Designing a minibinder against a Streptomyces sigma factor

How does a small helical protein grip a surface crowded with arginines? Their side chains are long, flexible and positively charged, and a partner must make up for the water it displaces from them. That is the problem posed by this site on a sigma-70 family RNA polymerase sigma factor from Streptomyces.

Target sequence: MTADPIAPLSEAAKRVAERLVFGDTDGAIAAHLYLSVHGVRSQLQAARRHVGCPPGASRAVLVHSLLIARHVDPPVCRRPAPHLDENEQRLLLALTRHSRNATIGAAIGVSPRDVRAEIDSLLAKTCADNTAHLLGLAHVWELLEDTASASAPSAAGPA

Starting binder, 86 residues: MSAEEIEEALERMKRARDKGNPAAFAAAFEIALSLARNVARELGSRELSELLEEIESYQEPGRLDDDDERDQVEHTIEEFVEEANQ

This is the structural model for those sequences.
């Protein structure tokens, strides 16, 4: 149980954010919700501001923040949780906090140019469409237990 | 002024992405990068140089074929523009 000190998203932002956990692109969200792509992008930036993400935050960081704050539900998935080795778990955690290859690489001990290959390998193993979807699935599979344990702080940090 | 030109190139990138036109996206990206190099050189900021290096990494062949990478480079260029305007 997480304390809920954060005001709810607007209905418009919530509808857009609910699609983001499935890894939908801006165009797919726009088509699904009958919105312009510009409107979708505006709502995602509003969501970033709402959860305290910087404007350059990746979709994955945004998805993680939205799920920790319980603004949206995780995606539906019936597949069992995959086993992640320690390096894969480290990459998954880095994606919750870092948006640029340079900082992701520093967190996992690889050069920035190698980060894309590591991400692609993890996406293939998890059958995730992209890193936003991956972070949604990680919440379904409870692979981020340090952030989901009881007594999480207001910033949705690990318990 | 040069930051305004980067914003114009960024808008062209976004329109190209919306229309599914990868050649137009790549062309607009190269314009944005060329302008970012000029701005970083003029201002001499470490922060701008670090952001520029990240933007330059997207020149790697095939990297911008992935829509997630296109989304991320747009955000990185937005970050560059915000930093340049401080």
């Amino acid at each position: 149980m997480t304390a809920d000190p954060i005001a709810p998203l607007s209905e418009a932002a919530k509808r857009v954010a609910e699609r983001l956990v499935f890894g939908d692109t801006d165009g797919a969200i726009a088509a699904h919700l009958y919105l312009s792509v510009h409107g979708v992008r505006s709502q995602l930036q509003a969501a970033r501001r709402h959860v305290g993400c910087p404007p350059g935050a990746s979709r994955a960081v945004l998805v993680h923040s939205l799920l920790i704050a319980r603004h949206v539900d995780p995606p539906v998935c019936r597949r069992p949780a995959p086993h992640l080795d320690e390096n894969e778990q480290r990459l998954l955690l880095a994606l919750t906090r870092h948006s640029r290859n340079a900082t992701i690489g520093a967190a996992i001990g690889v050069s920035p140019r190698d980060v894309r290959a590591e991400i692609d390998s993890l996406l293939a193993k998890t059958c995730a469409d992209n890193t936003a979807h991956l972070l949604g699935l990680a919440h379904v599979w409870e692979l981020l237990e340090d952030t989901a344990s009881a007594s999480a702080p207001s910033a949705a940090g690990p318990a | 002024m040069s930051a305004e030109e980067i914003e114009e190139a960024l808008e062209r990138m976004k329109r190209a992405r919306d229309k599914g036109n990868p050649a137009a996206f790549a062309a607009a990206f190269e314009i944005a990068l060329s302008l970012a190099r000029n701005v970083a050189r003029e201002l001499g900021s470490r922060e701008l140089s670090e952001l520029l290096e990240e933007i330059e990494s997207y020149q790697e062949p095939g990297r911008l074929d992935d829509d997630d990478e296109r989304d991320q480079v747009e955000h990185t260029i937005e970050e560059f523009v915000e930093e340049a305007n401080q």

The structures here are computed rather than measured, so read every effect on binding as a prediction. Each round edits the baseline, meaning the best design so far, and is compared with it. Residues belong to the binder unless marked as the target's.

Problem 1. What does Asp18→Pro do in helix 1?

Solution. It comes out behind in the prediction. Asp18 lies against target Val37 and forms a salt bridge with target Arg41, whereas the variant cannot be placed with confidence. Proline removes the charge and lacks the backbone NH that a helix uses, and either could matter. The baseline stands.

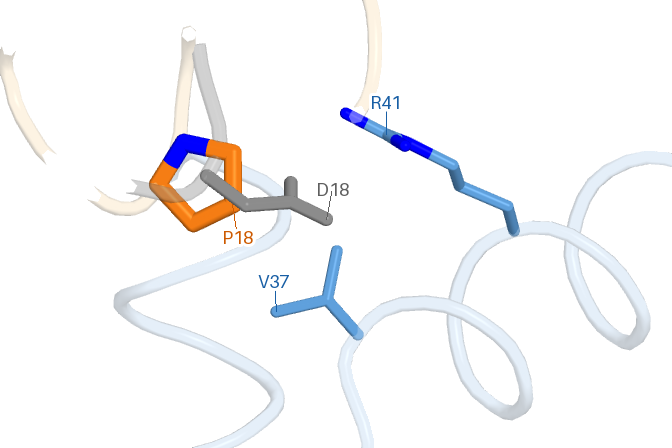
Asp18→Pro laid onto the earlier pose by target Val37 and Arg41, with the old side chain gray, the new one orange and target residues blue. Only one of the repeated predictions is pictured each time, with dashes for its possible hydrogen bonds; the text follows the consensus of the predictions, so the two can differ.

Problem 2. How do Glu69→Asp and Val81→Ile fare in helix 4?

Solution. They outperform by a wide margin in silico, and both enter the baseline. Position 69 gives up its salt bridge with target Arg116, and position 81 makes no lasting contact before or after. Nearby, Asp68 gains a hydrogen bond to the backbone of target Arg59, though Glu54 loses one to target Asn101. Helix 4 may sit better, but neither edit can be credited alone.

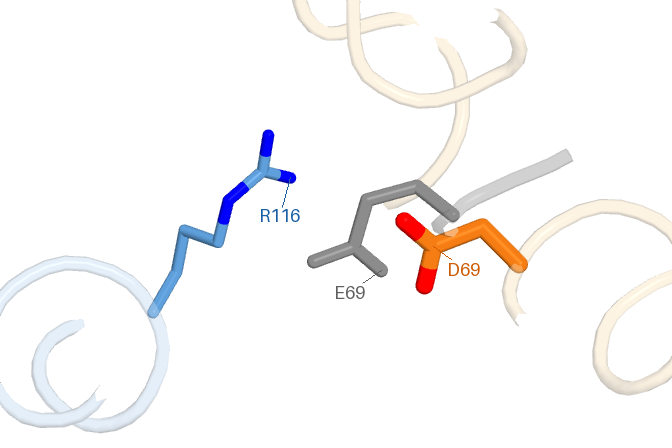
Glu69→Asp with target Arg116.

Problem 3. What follows from Asp18→Ser in helix 1 with Asp68→Asn and Asp71→Glu in helix 4?

Solution. The set is computed to be strongly unfavorable and is discarded. In the baseline, Asp18 pairs with target Arg41, Asp68 bonds to the target's Arg59 backbone, and Asp71 pairs with target Arg48 and Arg59. No reliable pose emerges after the edits. Neutralizing two acids and lengthening another probably disturbs this charge network.

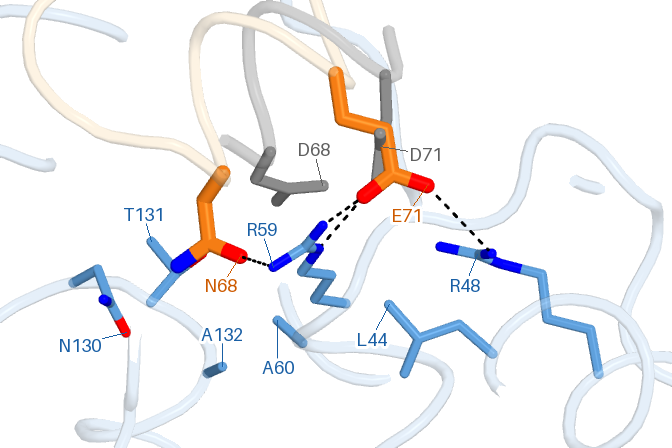
Asp68→Asn and Asp71→Glu near target Arg48, Arg59 and Asn130.

Problem 4. What is the effect of Arg63→Thr in the loop before helix 4?

Solution. This edit comes out ahead in the prediction and is carried forward. Arg63 presses against target Arg116, positive against positive, while the small, neutral threonine only grazes it. Relief of that repulsion is the likely benefit. Glu54 also gains a salt bridge with target Arg100 and a hydrogen bond to the target's Ala102 backbone.

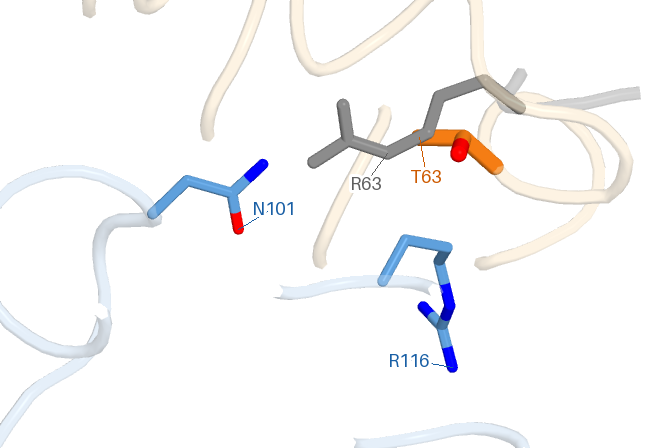
Arg63→Thr near target Asn101 and Arg116.

Problem 5. How does the binder respond to Glu54→Leu in helix 3 and Asp66→Tyr in the following loop?

Solution. It underperforms badly in silico, so the baseline stays. Glu54's bonds to target Arg100 and Ala102 vanish, and Tyr66 loses Asp66's light touch on target Arg116 and Asn130. The binder docks differently, with Leu54 against target Val37 and Arg41, suggesting that one or both acids help set its orientation.

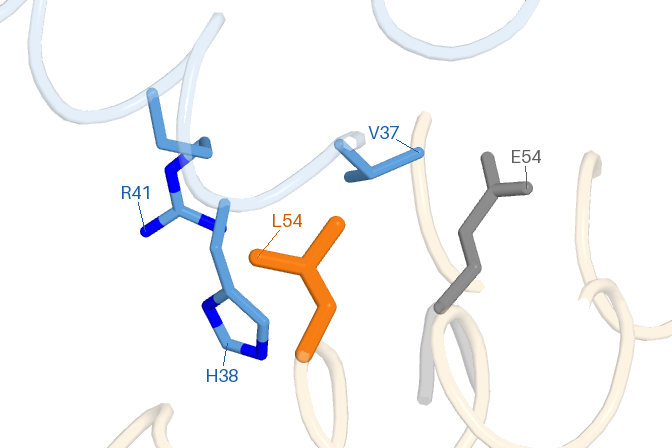
Glu54→Leu by target Val37, His38 and Arg41, with the old binder laid onto the new pose.

Problem 6. What happens with Ser57→Gln and Tyr58→His in helix 3, plus Pro61→Trp in the next loop?

Solution. The variant falls far behind in the prediction and is dropped. Ser57 hydrogen-bonds to target Asn101 and nestles against target Pro112 and Arg113, all of which the longer glutamine merely brushes. His58 loses the tyrosine's contact with target Asn101. Trp61 does settle against target Arg113 and Arg116, apparently without making up the loss.

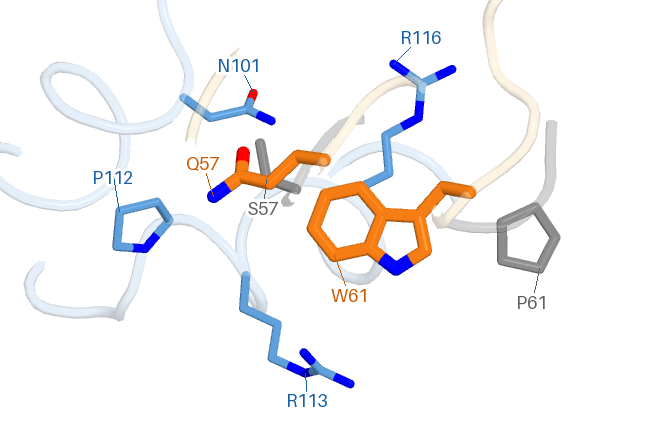
Ser57→Gln and Pro61→Trp near target Asn101, Pro112, Arg113 and Arg116.

Problem 7. Where does Thr76→Asp, in helix 4, leave the design?

Solution. It lands far behind in the prediction, and Thr76 stays. The threonine hardly reaches target Arg100, while the aspartate forms a salt bridge with it. However, Glu54 stops resting on that arginine and loses its bond to target Ala102, and Ser57 loses its bond to target Asn101. The new pairing may come at the expense of helix 3's fit.

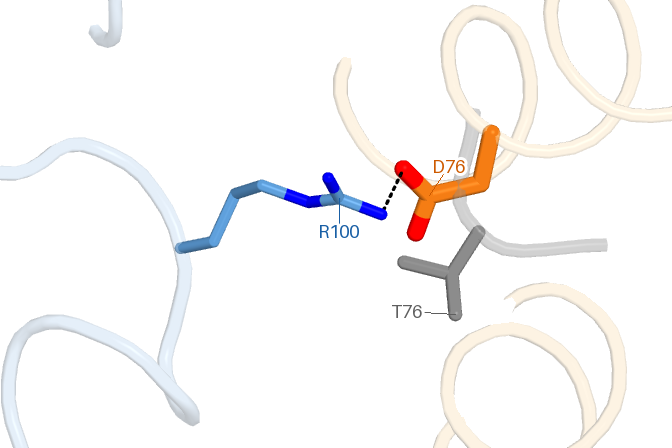
Thr76→Asp with target Arg100.

Problem 8. How do Glu54→Arg and Tyr58→Met in helix 3 fare alongside Glu60→Met in the adjoining loop?

Solution. They underperform severely in silico and are not kept. Position 54 trades its salt bridge with target Arg100 for a like-charge encounter. The methionines lose the contacts of Tyr58 with target Asn101 and Glu60 with target Arg116, and the pose shifts. Charge reversal is a plausible cause, though it is not tested alone.

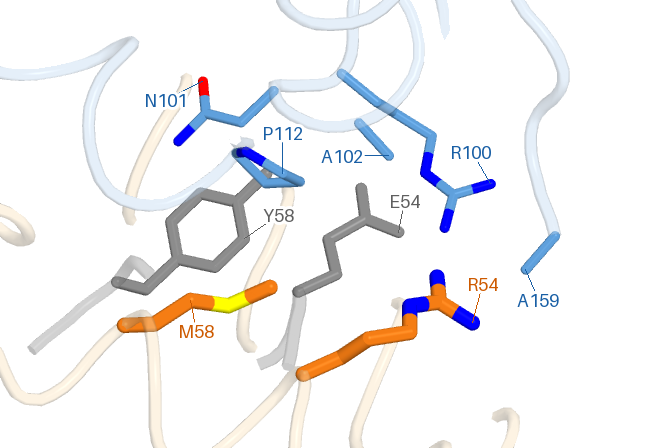
Glu54→Arg and Tyr58→Met near target Arg100, Asn101 and Ala102.

Problem 9. What comes of Glu60→Lys in that loop and Asp67→Trp in helix 4?

Solution. The computed effect is very unfavorable, and the baseline holds. Glu60 rests on target Arg116, but Lys60 only skims target Arg113. Trp67 still lies against target Asp26 and Arg59 and ends a like-charge pairing with the former, yet loses the hydrogen bond to its backbone. That loss, or added positive charge near arginines, could be responsible.

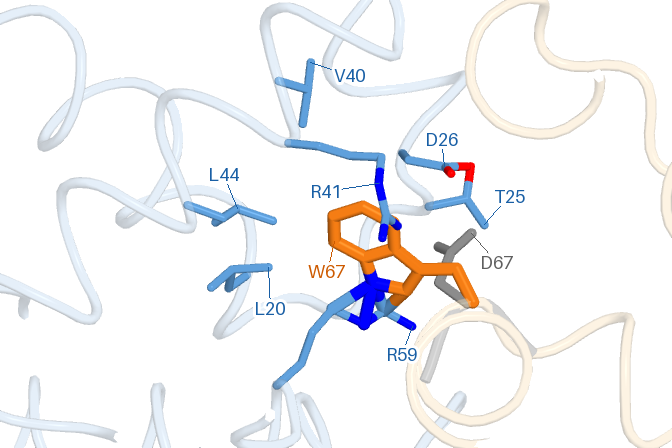
Asp67→Trp near target Thr25, Asp26 and Arg59.

Problem 10. What results from Arg17→Ala in helix 1, Gly20→Gln in the following loop and Phe80→Leu in helix 4?

Solution. The combination outperforms in silico, and all three edits join the baseline. Arg17 sits near the like charges of target Arg41 and Arg59, whereas alanine lightly touches target Val37 and Arg41. Gln20 rests on target Val37, where glycine had no stable contact, and Asp18 gains a hydrogen bond to target His38. Position 80 stays out of the interface. Less repulsion and added packing may both contribute.

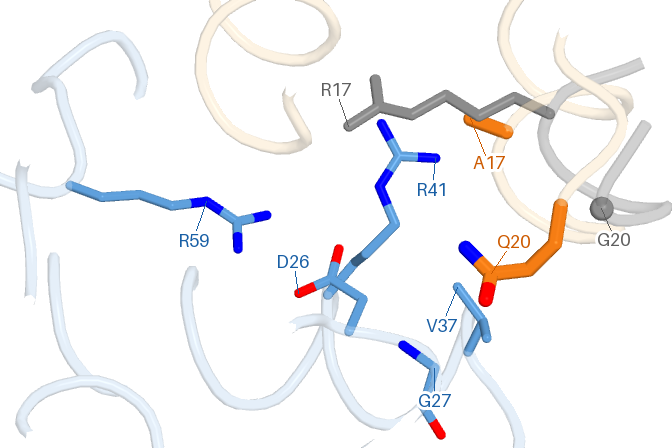
Arg17→Ala and Gly20→Gln near target Val37, Arg41 and Arg59.

Problem 11. How does Ala17→Asp in helix 1 perform with Leu51→Trp and Ser57→Ile in helix 3?

Solution. The prediction puts the trio far behind, and it is set aside. Asp17 gains a salt bridge with target Arg41, but Trp51 loses leucine's slight contact with target Arg100. Ile57, lacking a hydroxyl, keeps neither the bond to target Asn101 nor the contact with target Pro112. The helix 3 losses may outweigh the new ion pair.

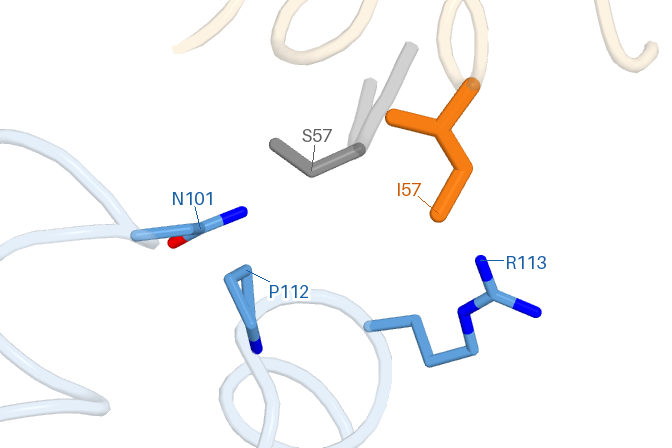
Ser57→Ile near target Asn101, Pro112 and Arg113.

Problem 12. What do Ala17→Lys in helix 1, Glu56→Leu in helix 3 and Asp66→Pro in the loop do together?

Solution. They are computed to be highly unfavorable, leaving the baseline unchanged. The edits remove the acids that pair with target Arg113 (Glu56) and Arg116 (Asp66), and return a positive charge to the position beside target Arg41. The variant has no trustworthy pose, so poorer charge matching is only an inference.

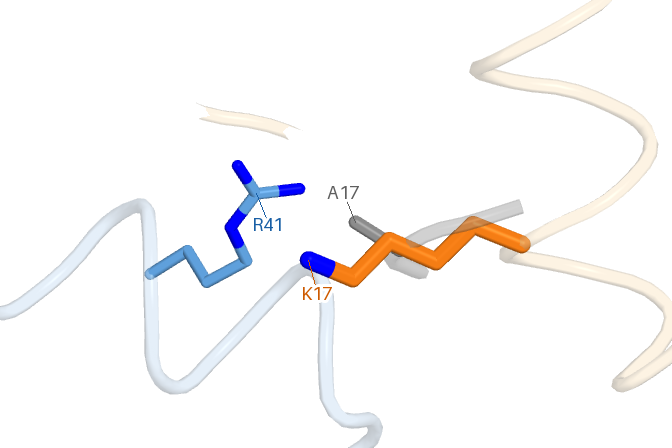
Ala17→Lys laid onto the earlier pose by target Arg41.

Problem 13. What does Asp68→Trp do in helix 4?

Solution. The design underperforms greatly in silico, and Asp68 is retained. The aspartate fits against target Ser58 and Arg59 and bonds to the latter's backbone, while tryptophan lies on target Asn130 instead. Ser57 and Asp66 also lose their bonds to the target, suggesting that the bulky ring unsettles the wider interface.

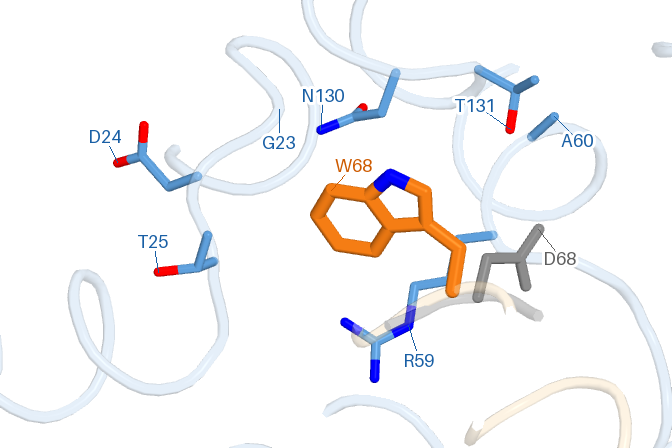
Asp68→Trp near target Arg59 and Asn130.

Problem 14. How does Asp18→Thr fare in helix 1?

Solution. It comes out behind in the prediction and is not adopted. Threonine still touches target His38, but the hydrogen bond to it and the salt bridge with target Arg41 are gone. Asp66 also loses its pairing with target Arg116. As with proline, the missing carboxylate is a likely reason.

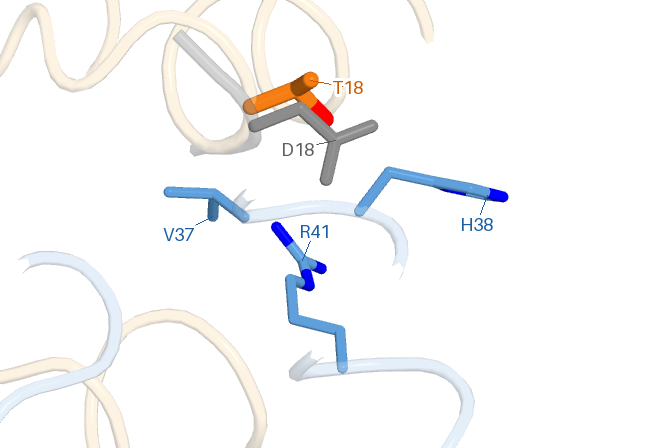
Asp18→Thr near target Val37, His38 and Arg41.

Problem 15. What about Lys14→Glu with Asp18→Tyr, both in helix 1?

Solution. The pair is computed to be deeply unfavorable, so the baseline remains. Lys14 just reaches target Arg41, and Glu14 finds no steady partner despite its complementary charge. Tyr18 leans on target His38 and Arg41 without aspartate's hydrogen bond or salt bridge. Packing seems a poor substitute, though the edit at position 14 may share the blame.

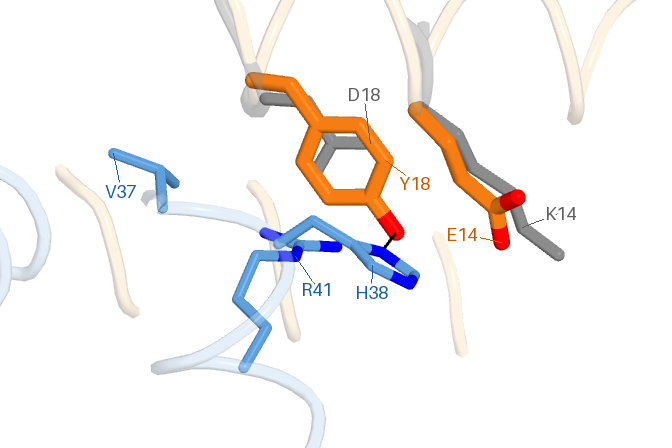
Lys14→Glu and Asp18→Tyr near target Val37, His38 and Arg41.

Problem 16. What follows from Glu53→Leu in helix 3, Asp66→Glu in the loop and Glu79→Trp in helix 4?

Solution. This variant trails far behind in the prediction and is dropped. Leu53 loses the glutamate's contact with target Pro112, and Trp79 only brushes target Arg100, where Glu79 had a salt bridge. Glu66 keeps its charge yet no longer pairs with target Arg116, hinting that length matters too.

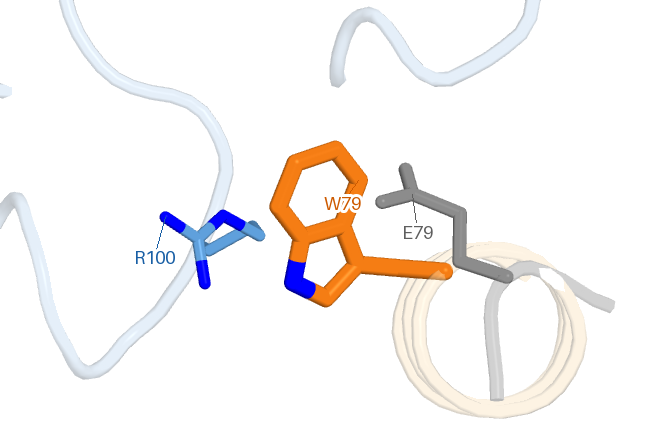
Glu79→Trp with target Arg100.

Problem 17. What is the effect of Glu74→Tyr in helix 4?

Solution. In silico it underperforms by a large margin, and Glu74 stays. The glutamate forms a salt bridge with target Arg41, while tyrosine makes no lasting contact. Asp18 also loses its bonds to target His38 and Arg41, and Gln20 leaves target Val37. Glu74 may hold the arginine where helix 1 can use it.

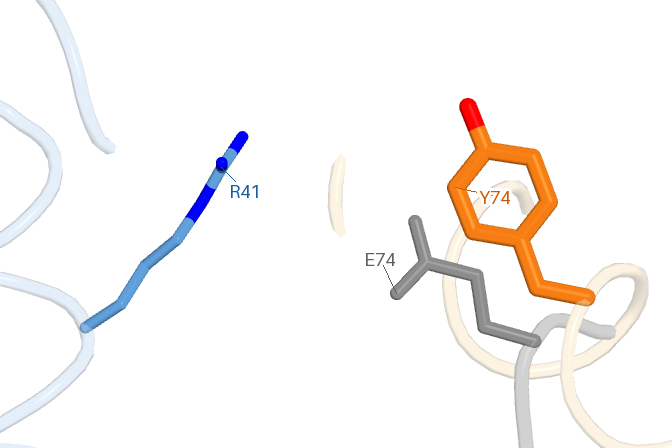
Glu74→Tyr with target Arg41.

Problem 18. How does Glu60→Asn in the loop fare with Asp67→Met and Gln72→Met in helix 4?

Solution. The set is computed to be sharply unfavorable and is not kept. Asn60 swaps a salt bridge with target Arg113 for a bond to its backbone. The methionines still touch the target, but the backbone hydrogen bonds from Asp67 to target Asp26, and from Gln72 to target Gly56 and Ala57, disappear. Nonpolar contact apparently does not replace these polar links.

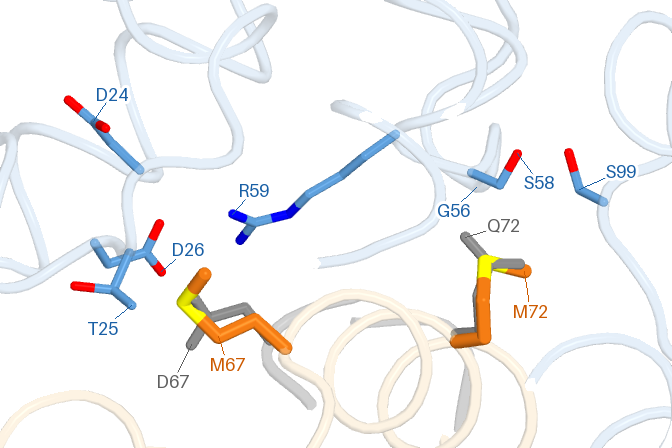
Asp67→Met and Gln72→Met near target Thr25, Asp26, Gly56 and Ser58.

The best design overall is the baseline from round 10, carrying Arg17→Ala, Gly20→Gln, Arg63→Thr, Glu69→Asp, Phe80→Leu and Val81→Ile. It comes out far ahead of the start in the prediction, with a confidently modeled interface.

Final sequence: MSAEEIEEALERMKRAADKQNPAAFAAAFEIALSLARNVARELGSRELSELLEEIESYQEPGTLDDDDDRDQVEHTIEELIEEANQ

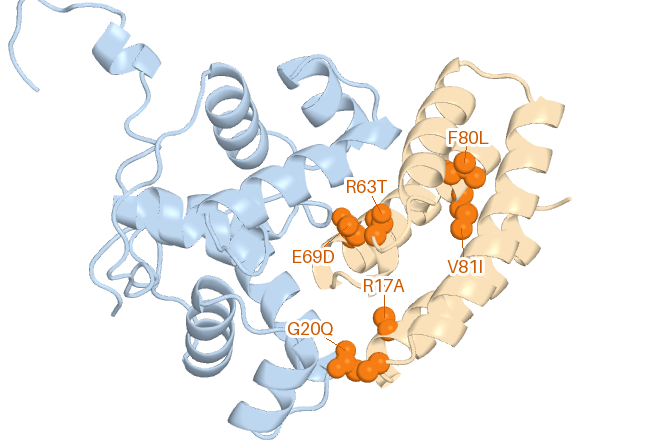
The final complex, with the target pale blue, the binder pale orange and side chains that differ from the start as orange spheres.

For this target, the predictions favor well-placed acids facing its arginines. Asp18, Asp71 and Glu74 surround target Arg41, with Asp71 also reaching target Arg48 and Arg59. Glu56 and Glu60 meet target Arg113, and Glu79 meets target Arg100. Asp66 pairs with target Arg116, as does Asp69 in the final model. They also favor polar side chains that hydrogen-bond to the target's backbone, at Glu54, Asp67, Asp68 and Gln72, along with a small serine at 57 beside target Asn101 and a glutamine at 20 against target Val37. Single edits give the firmest support to Asp18, Asp68 and Glu74, and to neutral threonines at 63 and 76. The other preferences rest on grouped edits or modeled contacts.

The predictions argue against positive charges beside the target's arginines, notably at 63 and probably at 17, 54 and 60, and against bulky or nonpolar replacements for bonded polar residues. They also caution against adding acids indiscriminately, since a new salt bridge can come with the loss of the contacts around it.